# Fitting a minibinder to a methyltransferase's tryptophan loop

A tryptophan sits in a loop of uroporphyrin-III C-methyltransferase, with arginines on either side and lysines on the helices nearby. This is the target site for an 83-residue minibinder, whose variants we compare here. Every structure and binding effect described comes from computer prediction, not from a laboratory measurement.

Target sequence: MLKIKRVYEDSSEDDGVRVLVDRVWPRGVSKKSAHIDWWAKDAAPSTELRKWFGHEPERYPEFKRRYKAELKGNEALLRLETLIKEGDVTLVYGAKDEAHNQATVLKEVLSA

Starting binder: MSKEERLEAFQRAYQRMLDAMEEKGAPESSIELLKSYYEAALNSSGEELEKIAEKFQDFLFSLPDEYAEGVEELQEALYYYSD

Modelled complex:
Amino acid sequence: MLKIKRVYEDSSEDDGVRVLVDRVWPRGVSKKSAHIDWWAKDAAPSTELRKWFGHEPERYPEFKRRYKAELKGNEALLRLETLIKEGDVTLVYGAKDEAHNQATVLKEVLSA
Amino acid sequence: MSKEERLEAFQRAYQRMLDAMEEKGAPESSIELLKSYYEAALNSSGEELEKIAEKFQDFLFSLPDEYAEGVEELQEALYYYSD
């Protein structure tokens, strides 16, 4: 089972393997309380793409297109695919916009 | 990664970050905070280090982009050093 969850939401045993998909460490988050099993920064959008996107919803369709291109041949994505086959995985992210972020794109890609 | 390898990565990432901030002319107060957090992290362990690392990460997150070259490397190195 694959789901996504904001890093500020409470963790649960049902989360399985918790994978942070932000390239920068999220503000106000302690390592111990976040229960992140893997910080997959290499699966996150490039710094340039993240800054261009700026979490502007109108840019999300183009962000998704460019991010999917970055994910072609991505080793961290391959590892995520393996983890999902082995059990429950939760993609964890910091963004406030729960509908327009890198985790929503990753879930779409990994669910195809 | 061994503890020694984590320390070396942390030291290297710190030095690169410091050098970049100095080259870009970052405010003296920001440079002093960077140095202070780094020294505090080196001189702590366990729960104390966990608390310092959280504050250090927040400081790094807050840096203006023009001084933030190397911040991603330092945040990653701090994450593993504070394990």
């Amino acid at each position: 089972m694959l789901k996504i969850k904001r890093v500020y939401e409470d963790s649960s045993e049902d989360d399985g393997v918790r994978v942070l998909v932000d390239r920068v460490w999220p503000r106000g988050v302690s390592k111990k309380s976040a229960h992140i099993d893997w910080w997959a920064k290499d699966a996150a959008p490039s710094t340039e793409l993240r800054k261009w996107f700026g979490h502007e919803p109108e840019r999300y369709p183009e962000f998704k297109r460019r991010y999917k291109a970055e994910l072609k041949g991505n080793e961290a994505l391959l590892r995520l695919e393996t983890l999902i086959k082995e059990g429950d995985v939760t993609l964890v992210y910091g963004a406030k916009d729960e509908a327009h972020n890198q985790a929503t794109v990753l879930k779409e890609v990994l669910s195809a | 990664m061994s503890k020694e390898e984590r320390l070396e990565a942390f030291q290297r990432a710190y030095q690169r970050m410091l050098d970049a901030m100095e080259e870009k002319g970052a405010p003296e107060s920001s440079i002093e905070l960077l140095k202070s957090y780094y020294e505090a992290a080196l001189n702590s362990s366990g729960e104390e280090l966990e608390k310092i690392a959280e504050k250090f990460q927040d400081f790094l997150f807050s840096l203006p982009d023009e001084y933030a070259e190397g911040v991603e490397e330092l945040q990653e190195a701090l994450y593993y050093y504070s394990d």

The binder faces the site mainly with helices 3 and 4. Each trial mutates the working design, meaning the best binder so far, and is judged against it. Residues belong to the binder unless marked as the target's.

## Trial 1: F61E

F61, on helix 3, rests against target V24 and R27. Suppose it becomes glutamate. What happens to binding?

Prediction: It probably weakens. The variant has no reliable placement on the target. Despite the nearby arginine, a charged group may be costly to bury beside target V24.

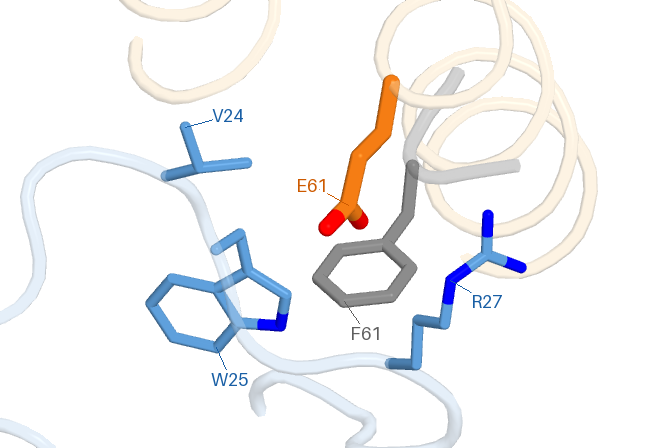
F61E near target V24, W25 and R27, with the old side chain gray, the new one orange and target residues blue. In every panel, a dashed line is a polar contact in that particular model; only those that persist from model to model count as bonds in the text.

## Trial 2: E76D

E76, on helix 4, lies against target K41 and forms a salt bridge with it. True or false: E76D boosts affinity.

Prediction: False; affinity goes down, and the bound arrangement becomes uncertain. Aspartate keeps the charge but is one carbon shorter, which suggests that reach matters here.

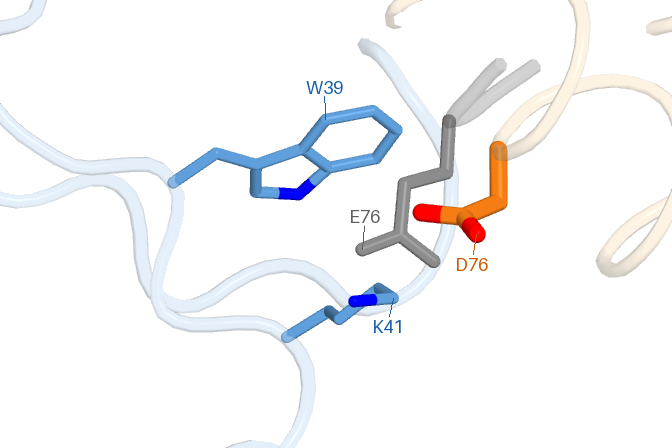
E76D beside target W39 and K41.

## Trial 3: Q57L/Y79D

Q57, on helix 3, touches target W25. Y79, on helix 4, nestles among target W25, K31 and W39, with a backbone hydrogen bond to that lysine. Should we expect Q57L/Y79D to boost binding?

Prediction: No, expect a decline. No convincing complex emerges. Losing an aromatic ring beside the target's tryptophans is a plausible cause, though Q57L may contribute.

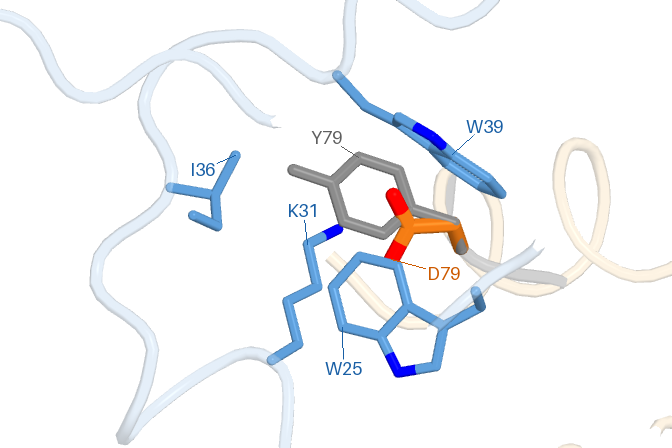
Y79D laid onto the earlier design's pose, with target W25, K31, I36 and W39.

## Trial 4: D58H/E72Y

D58, on helix 3, hydrogen-bonds to the backbone of target G28. E72, on helix 4, touches target R23 and V24, hydrogen-bonds to target T47 and pairs with target R50. How does D58H/E72Y affect the bound state?

Prediction: It is destabilised, leaving no dependable pose. Removing these acids probably makes the binder a poorer match for a positively charged site.

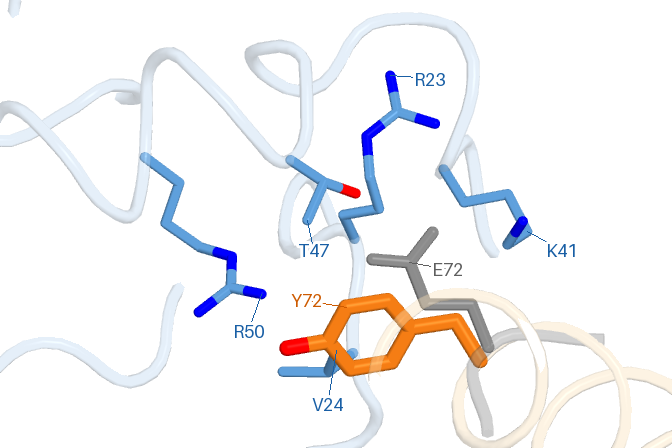
E72Y laid onto the earlier design's pose, with target R23, T47 and R50.

## Trial 5: Q57V/Y79V

Q57 and Y79 both contact target W25, and Y79 also reaches target K31 and W39. What does Q57V/Y79V do to affinity?

Prediction: Nothing meaningful, so the working design stays. The binder adopts a different pose, with V57 against target W39 and V79 against target V24. The tie therefore says little about how valines suit the original arrangement.

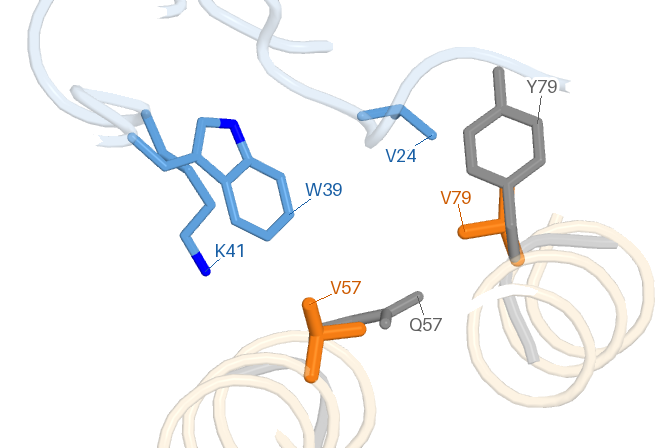
Q57V/Y79V with target V24, W39 and K41, the old binder laid onto the new pose.

## Trial 6: F61Q/Q75F

F61 meets target V24 and R27, while Q75, on helix 4, leans on target W25 and hydrogen-bonds to its backbone. Judge F61Q/Q75F: does binding drop?

Prediction: Yes, it drops, and the binder's position is unresolved. A phenylalanine side chain cannot make the hydrogen bond of Q75 and might crowd the loop, but this trial alone cannot separate the mutations.

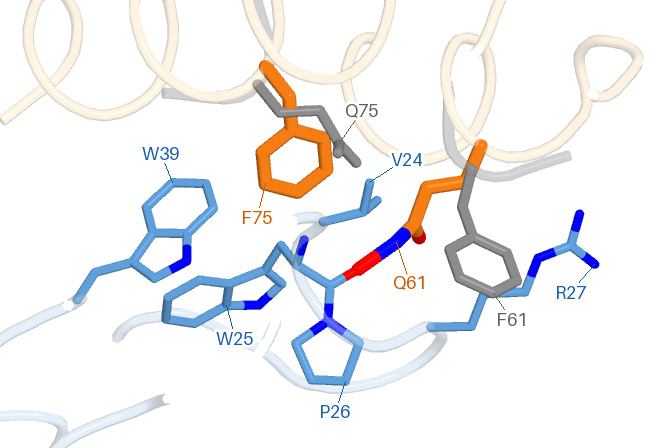
F61Q/Q75F around target V24, W25 and R27.

## Trial 7: E72F

E72 sits against target R23 and V24 and makes polar links to target T47 and R50. Suppose E72F is introduced alone. What happens to binding?

Prediction: It likely weakens, with no trustworthy pose to inspect. As with tyrosine in trial 4, a ring seems a poor substitute for an acid that can pair with arginine.

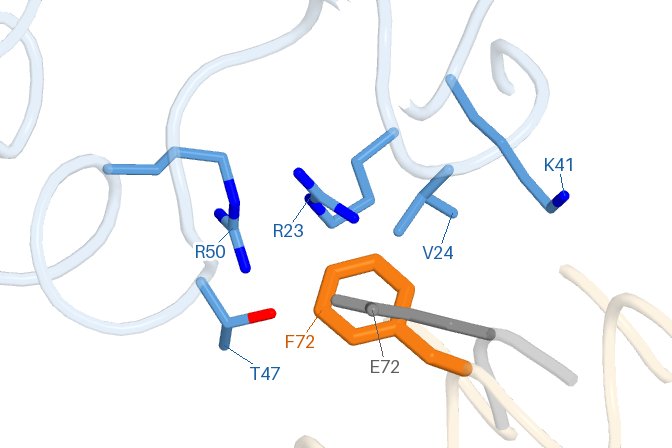
E72F among target R23, V24, T47 and R50.

## Trial 8: F61Q/Q75S

F61 covers target V24 and R27, and Q75 holds the backbone of target W25. True or false: F61Q/Q75S raises affinity.

Prediction: False; affinity stays level, and the starting binder remains the working design. Q61 keeps the ring's partners and adds a hydrogen bond to the backbone of target W25. S75 also bonds to that backbone, and V71 now touches target V24. Only position 75 differs from trial 6, so phenylalanine there looks like that variant's problem.

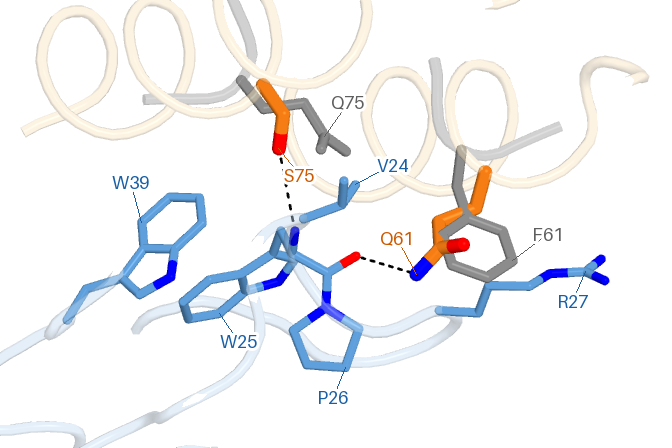
F61Q/Q75S around target V24, W25 and R27.

## Trial 9: E50D/E54M

On helix 3, E50 only grazes target K32, and E54 lies over target V29 and S30. Should we expect E50D/E54M to boost binding?

Prediction: Yes, a large boost is likely, and this becomes the working design. D50 hydrogen-bonds to target S30 and the backbone of target K31 and K32, and presses against the latter. M54 extends its position's contact to target G28, while D58 now meets target R27.

Aspartate is well suited to capping exposed backbone amides at the start of a helix, which may be its role here. Either mutation could supply the gain, however.

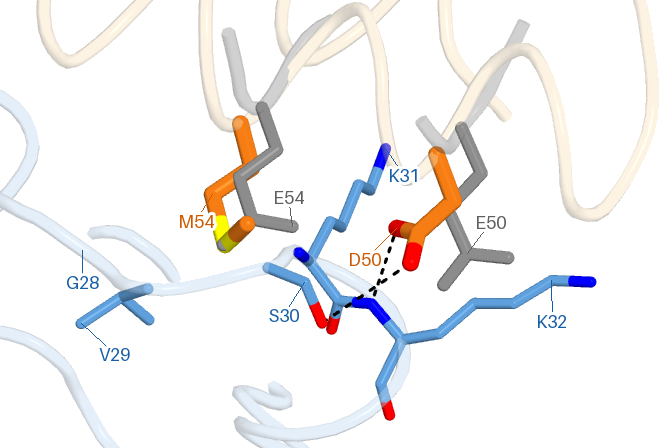
E50D/E54M along target G28, V29, S30, K31 and K32.

## Trial 10: M54V/F61W

M54 spans target G28, V29 and S30, and F61 contacts target V24 and R27. How would you characterise the impact of M54V/F61W on the bound state?

Prediction: It is stabilised, and both mutations carry forward. V54 touches target G28 and S30, W61 touches target R27, and D50 loses its bond to the backbone of target K31. These thinner contacts do not explain the improvement.

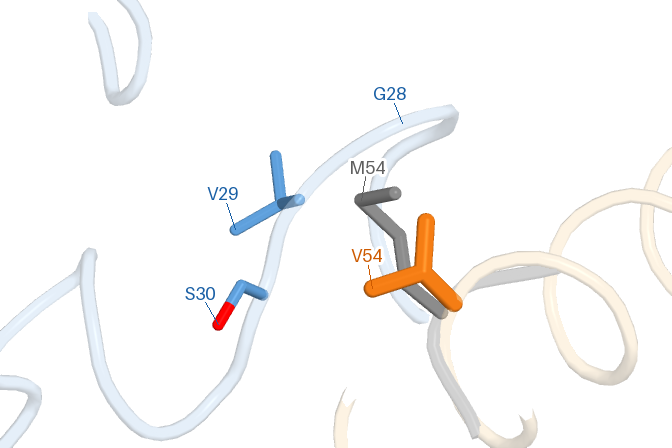
M54V beside target G28, V29 and S30.

## Trial 11: D50E/Q75S

D50 hydrogen-bonds to target S30 and rests on target K32, while Q75 grips target W25. What does D50E/Q75S do to affinity?

Prediction: It lowers it sharply. E50 keeps the same partners, but S75 only brushes target W25 and W39, without the backbone bond it makes in trial 8. W61 shifts from target R27 to target V24, which E72 no longer touches. Both the looser hold on the loop and the longer acid at 50 could be responsible.

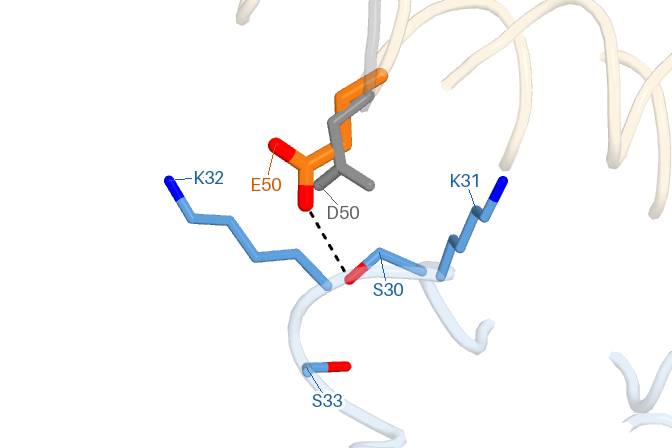
D50E near target S30, K31, K32 and S33.

## Trial 12: E76D/D83G

E76 touches target W39 and forms a salt bridge with target K41. D83, at the binder's tail, pairs with target K31. Judge E76D/D83G: does binding drop?

Prediction: Yes, steeply, and no credible docking remains. E76D is already unfavorable alone in trial 2, and removing the tail's acidic side chain may compound the damage.

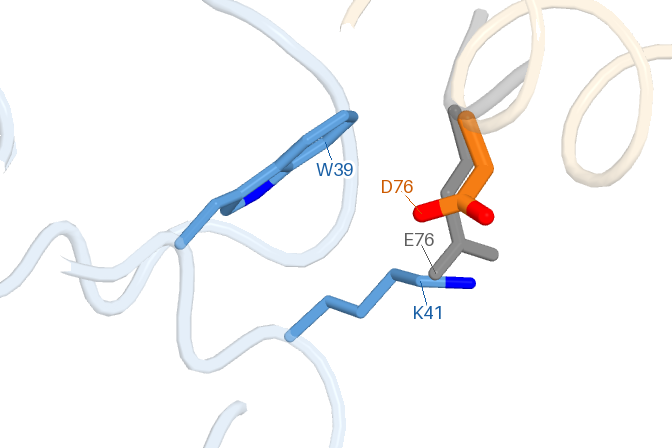
E76D with target W39 and K41.

## Trial 13: W61F

W61 lies against target R27. Suppose it returns to phenylalanine. What happens to binding?

Prediction: Probably very little, so W61 stays. F61 contacts both target V24 and R27, and either ring appears to serve. This variant differs from the trial 9 design only by M54V, which points to valine as the main source of the gain in trial 10.

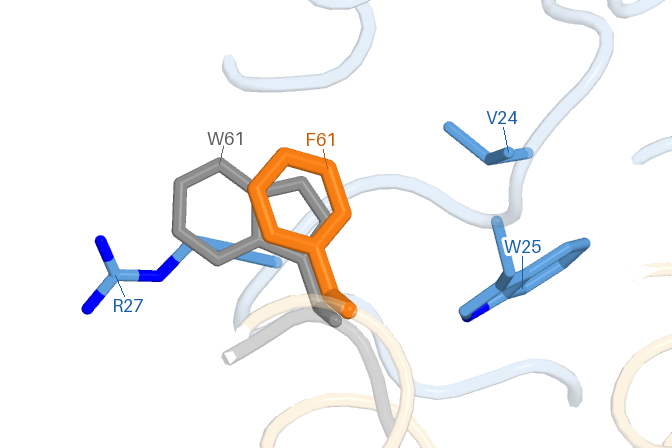
W61F beside target V24, W25 and R27.

## Trial 14: D50H/I52V

D50 engages target S30 and K32, whereas I52, also on helix 3, makes no consistent target contact. True or false: D50H/I52V boosts affinity.

Prediction: False; affinity falls a long way. H50 merely skims target K32, V52 stays out of the interface, and D58 loses touch with target R27. The missing aspartate hydrogen bond is the likelier cause, although I52V could disturb the binder's own packing.

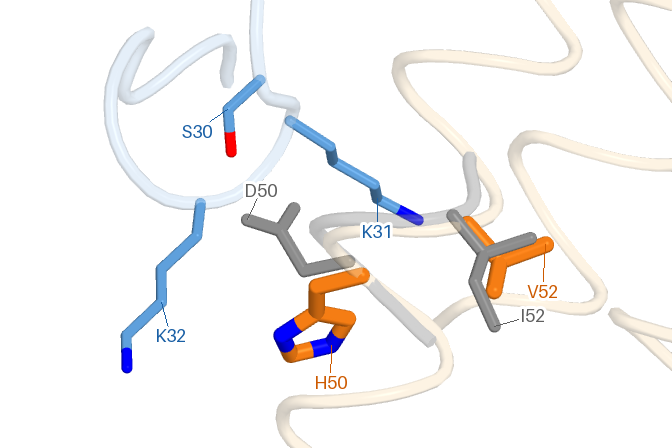
D50H/I52V with target S30, K31 and K32.

## Trial 15: E73N

E73, on helix 4, has no lasting contact with the target. Should we expect E73N to boost binding?

Prediction: Yes, a boost is likely, and N73 joins the working design. It makes only glancing contact with target K41, while D65, in a binder loop, loses its salt bridge to target K51. The contacts offer no clear reason for the gain.

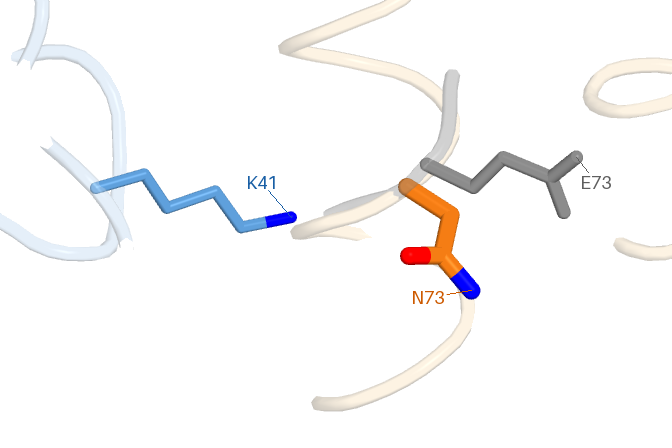
E73N near target K41.

## Trial 16: E72S/E76P

E72 now engages target R23, K41, T47 and R50, and E76 meets target W39 and K41. How does E72S/E76P affect the bound state?

Prediction: It is strongly destabilised. S72 retains only target R23, and P76 keeps its neighbors but cannot form a salt bridge. Y79 gains a hydrogen bond to the backbone of target I36, while D50 loses its bond to target S30. Lost charge pairing probably hurts, and proline may also distort helix 4.

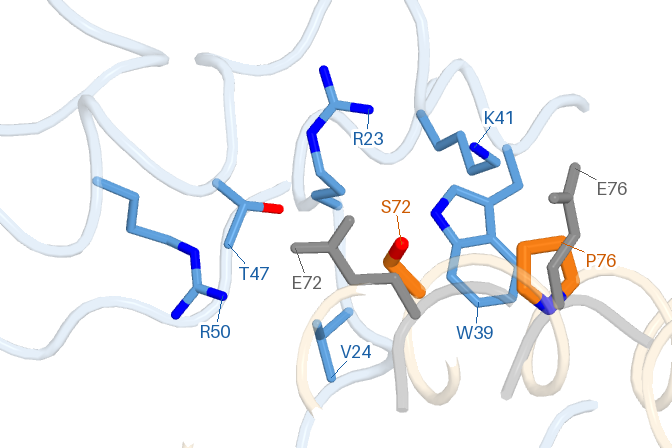
E72S/E76P among target R23, W39, K41, T47 and R50.

## Trial 17: D83H

In the current working design, D83 is only just in contact with target K31. What does D83H do to affinity?

Prediction: It lowers it greatly. H83 settles against target K31, but Y79 loses its backbone hydrogen bond to that lysine, and D50 loses its hold on target S30 and K32. Replacing the acid with a ring may unsettle this whole stretch of the interface.

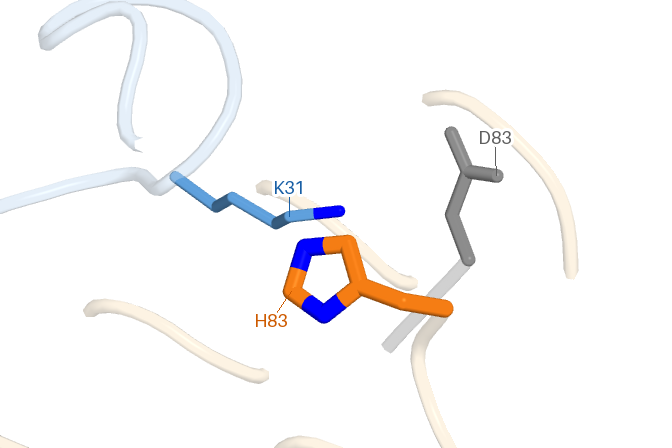
D83H beside target K31.

## Trial 18: A68F

A68, on helix 4, lightly brushes target T47, R50 and K51. Judge A68F: does binding drop?

Prediction: Yes, it drops. F68 rests on target T47 and D65 regains its salt bridge with target K51, but E72 loses both its packing against target T47 and its bridge to target R50. The ring seems to intrude on a more valuable neighbor.

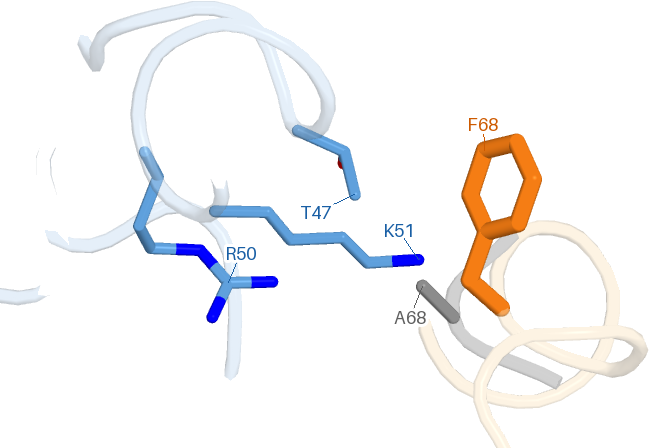
A68F facing target T47, R50 and K51.

## What this target wants

The best design overall comes from trial 15. It carries E50D/E54V/F61W/E73N and is predicted to bind far better than the start, with a confidently modelled interface.

Final binder: MSKEERLEAFQRAYQRMLDAMEEKGAPESSIELLKSYYEAALNSSGEELDKIAVKFQDFLWSLPDEYAEGVENLQEALYYYSD

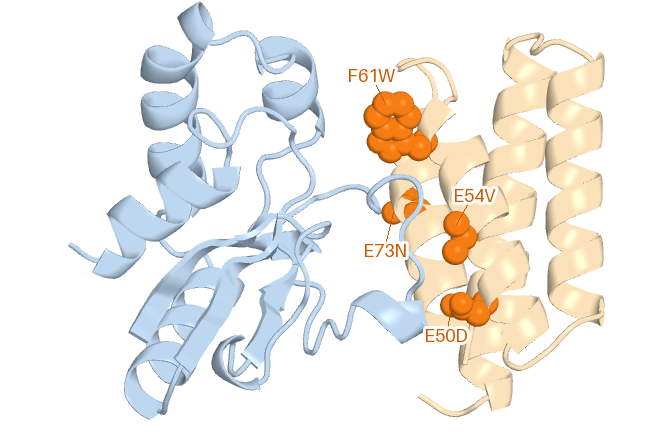
The final complex, with the target pale blue, the binder pale orange and side chains that differ from the start as orange spheres.

On helix 3, the predictions favor aspartate at 50, which in the final model hydrogen-bonds to target S30 and the backbone of target K31 and K32, though it is never mutated alone. Compact valine suits 54, over target G28 and S30. Either tryptophan or phenylalanine serves at 61, against target R27. Between them, Q57 touches target W25 and D58 bonds to the backbone of target G28.

On helix 4, they favor glutamates at 72 and 76, reaching target R50 and K41 respectively. Position 75 appears to need a polar side chain that reaches the backbone of target W25, and Y79 fits against target W25 and W39 in this pose. Asparagine is preferred to glutamate at 73, for unclear reasons, and the tail is best left as D83.

The predictions argue against glutamate at 61, a shortened acid at 76, and rings at 68, 72, 75 or 83. Paired mutations also cast doubt on glutamate or histidine at 50, proline at 76 and aspartate at 79. Overall, they favor a binder that hydrogen-bonds to the target's exposed backbone and meets its positive charges with acids of suitable length, free of bulky neighbors that could displace them.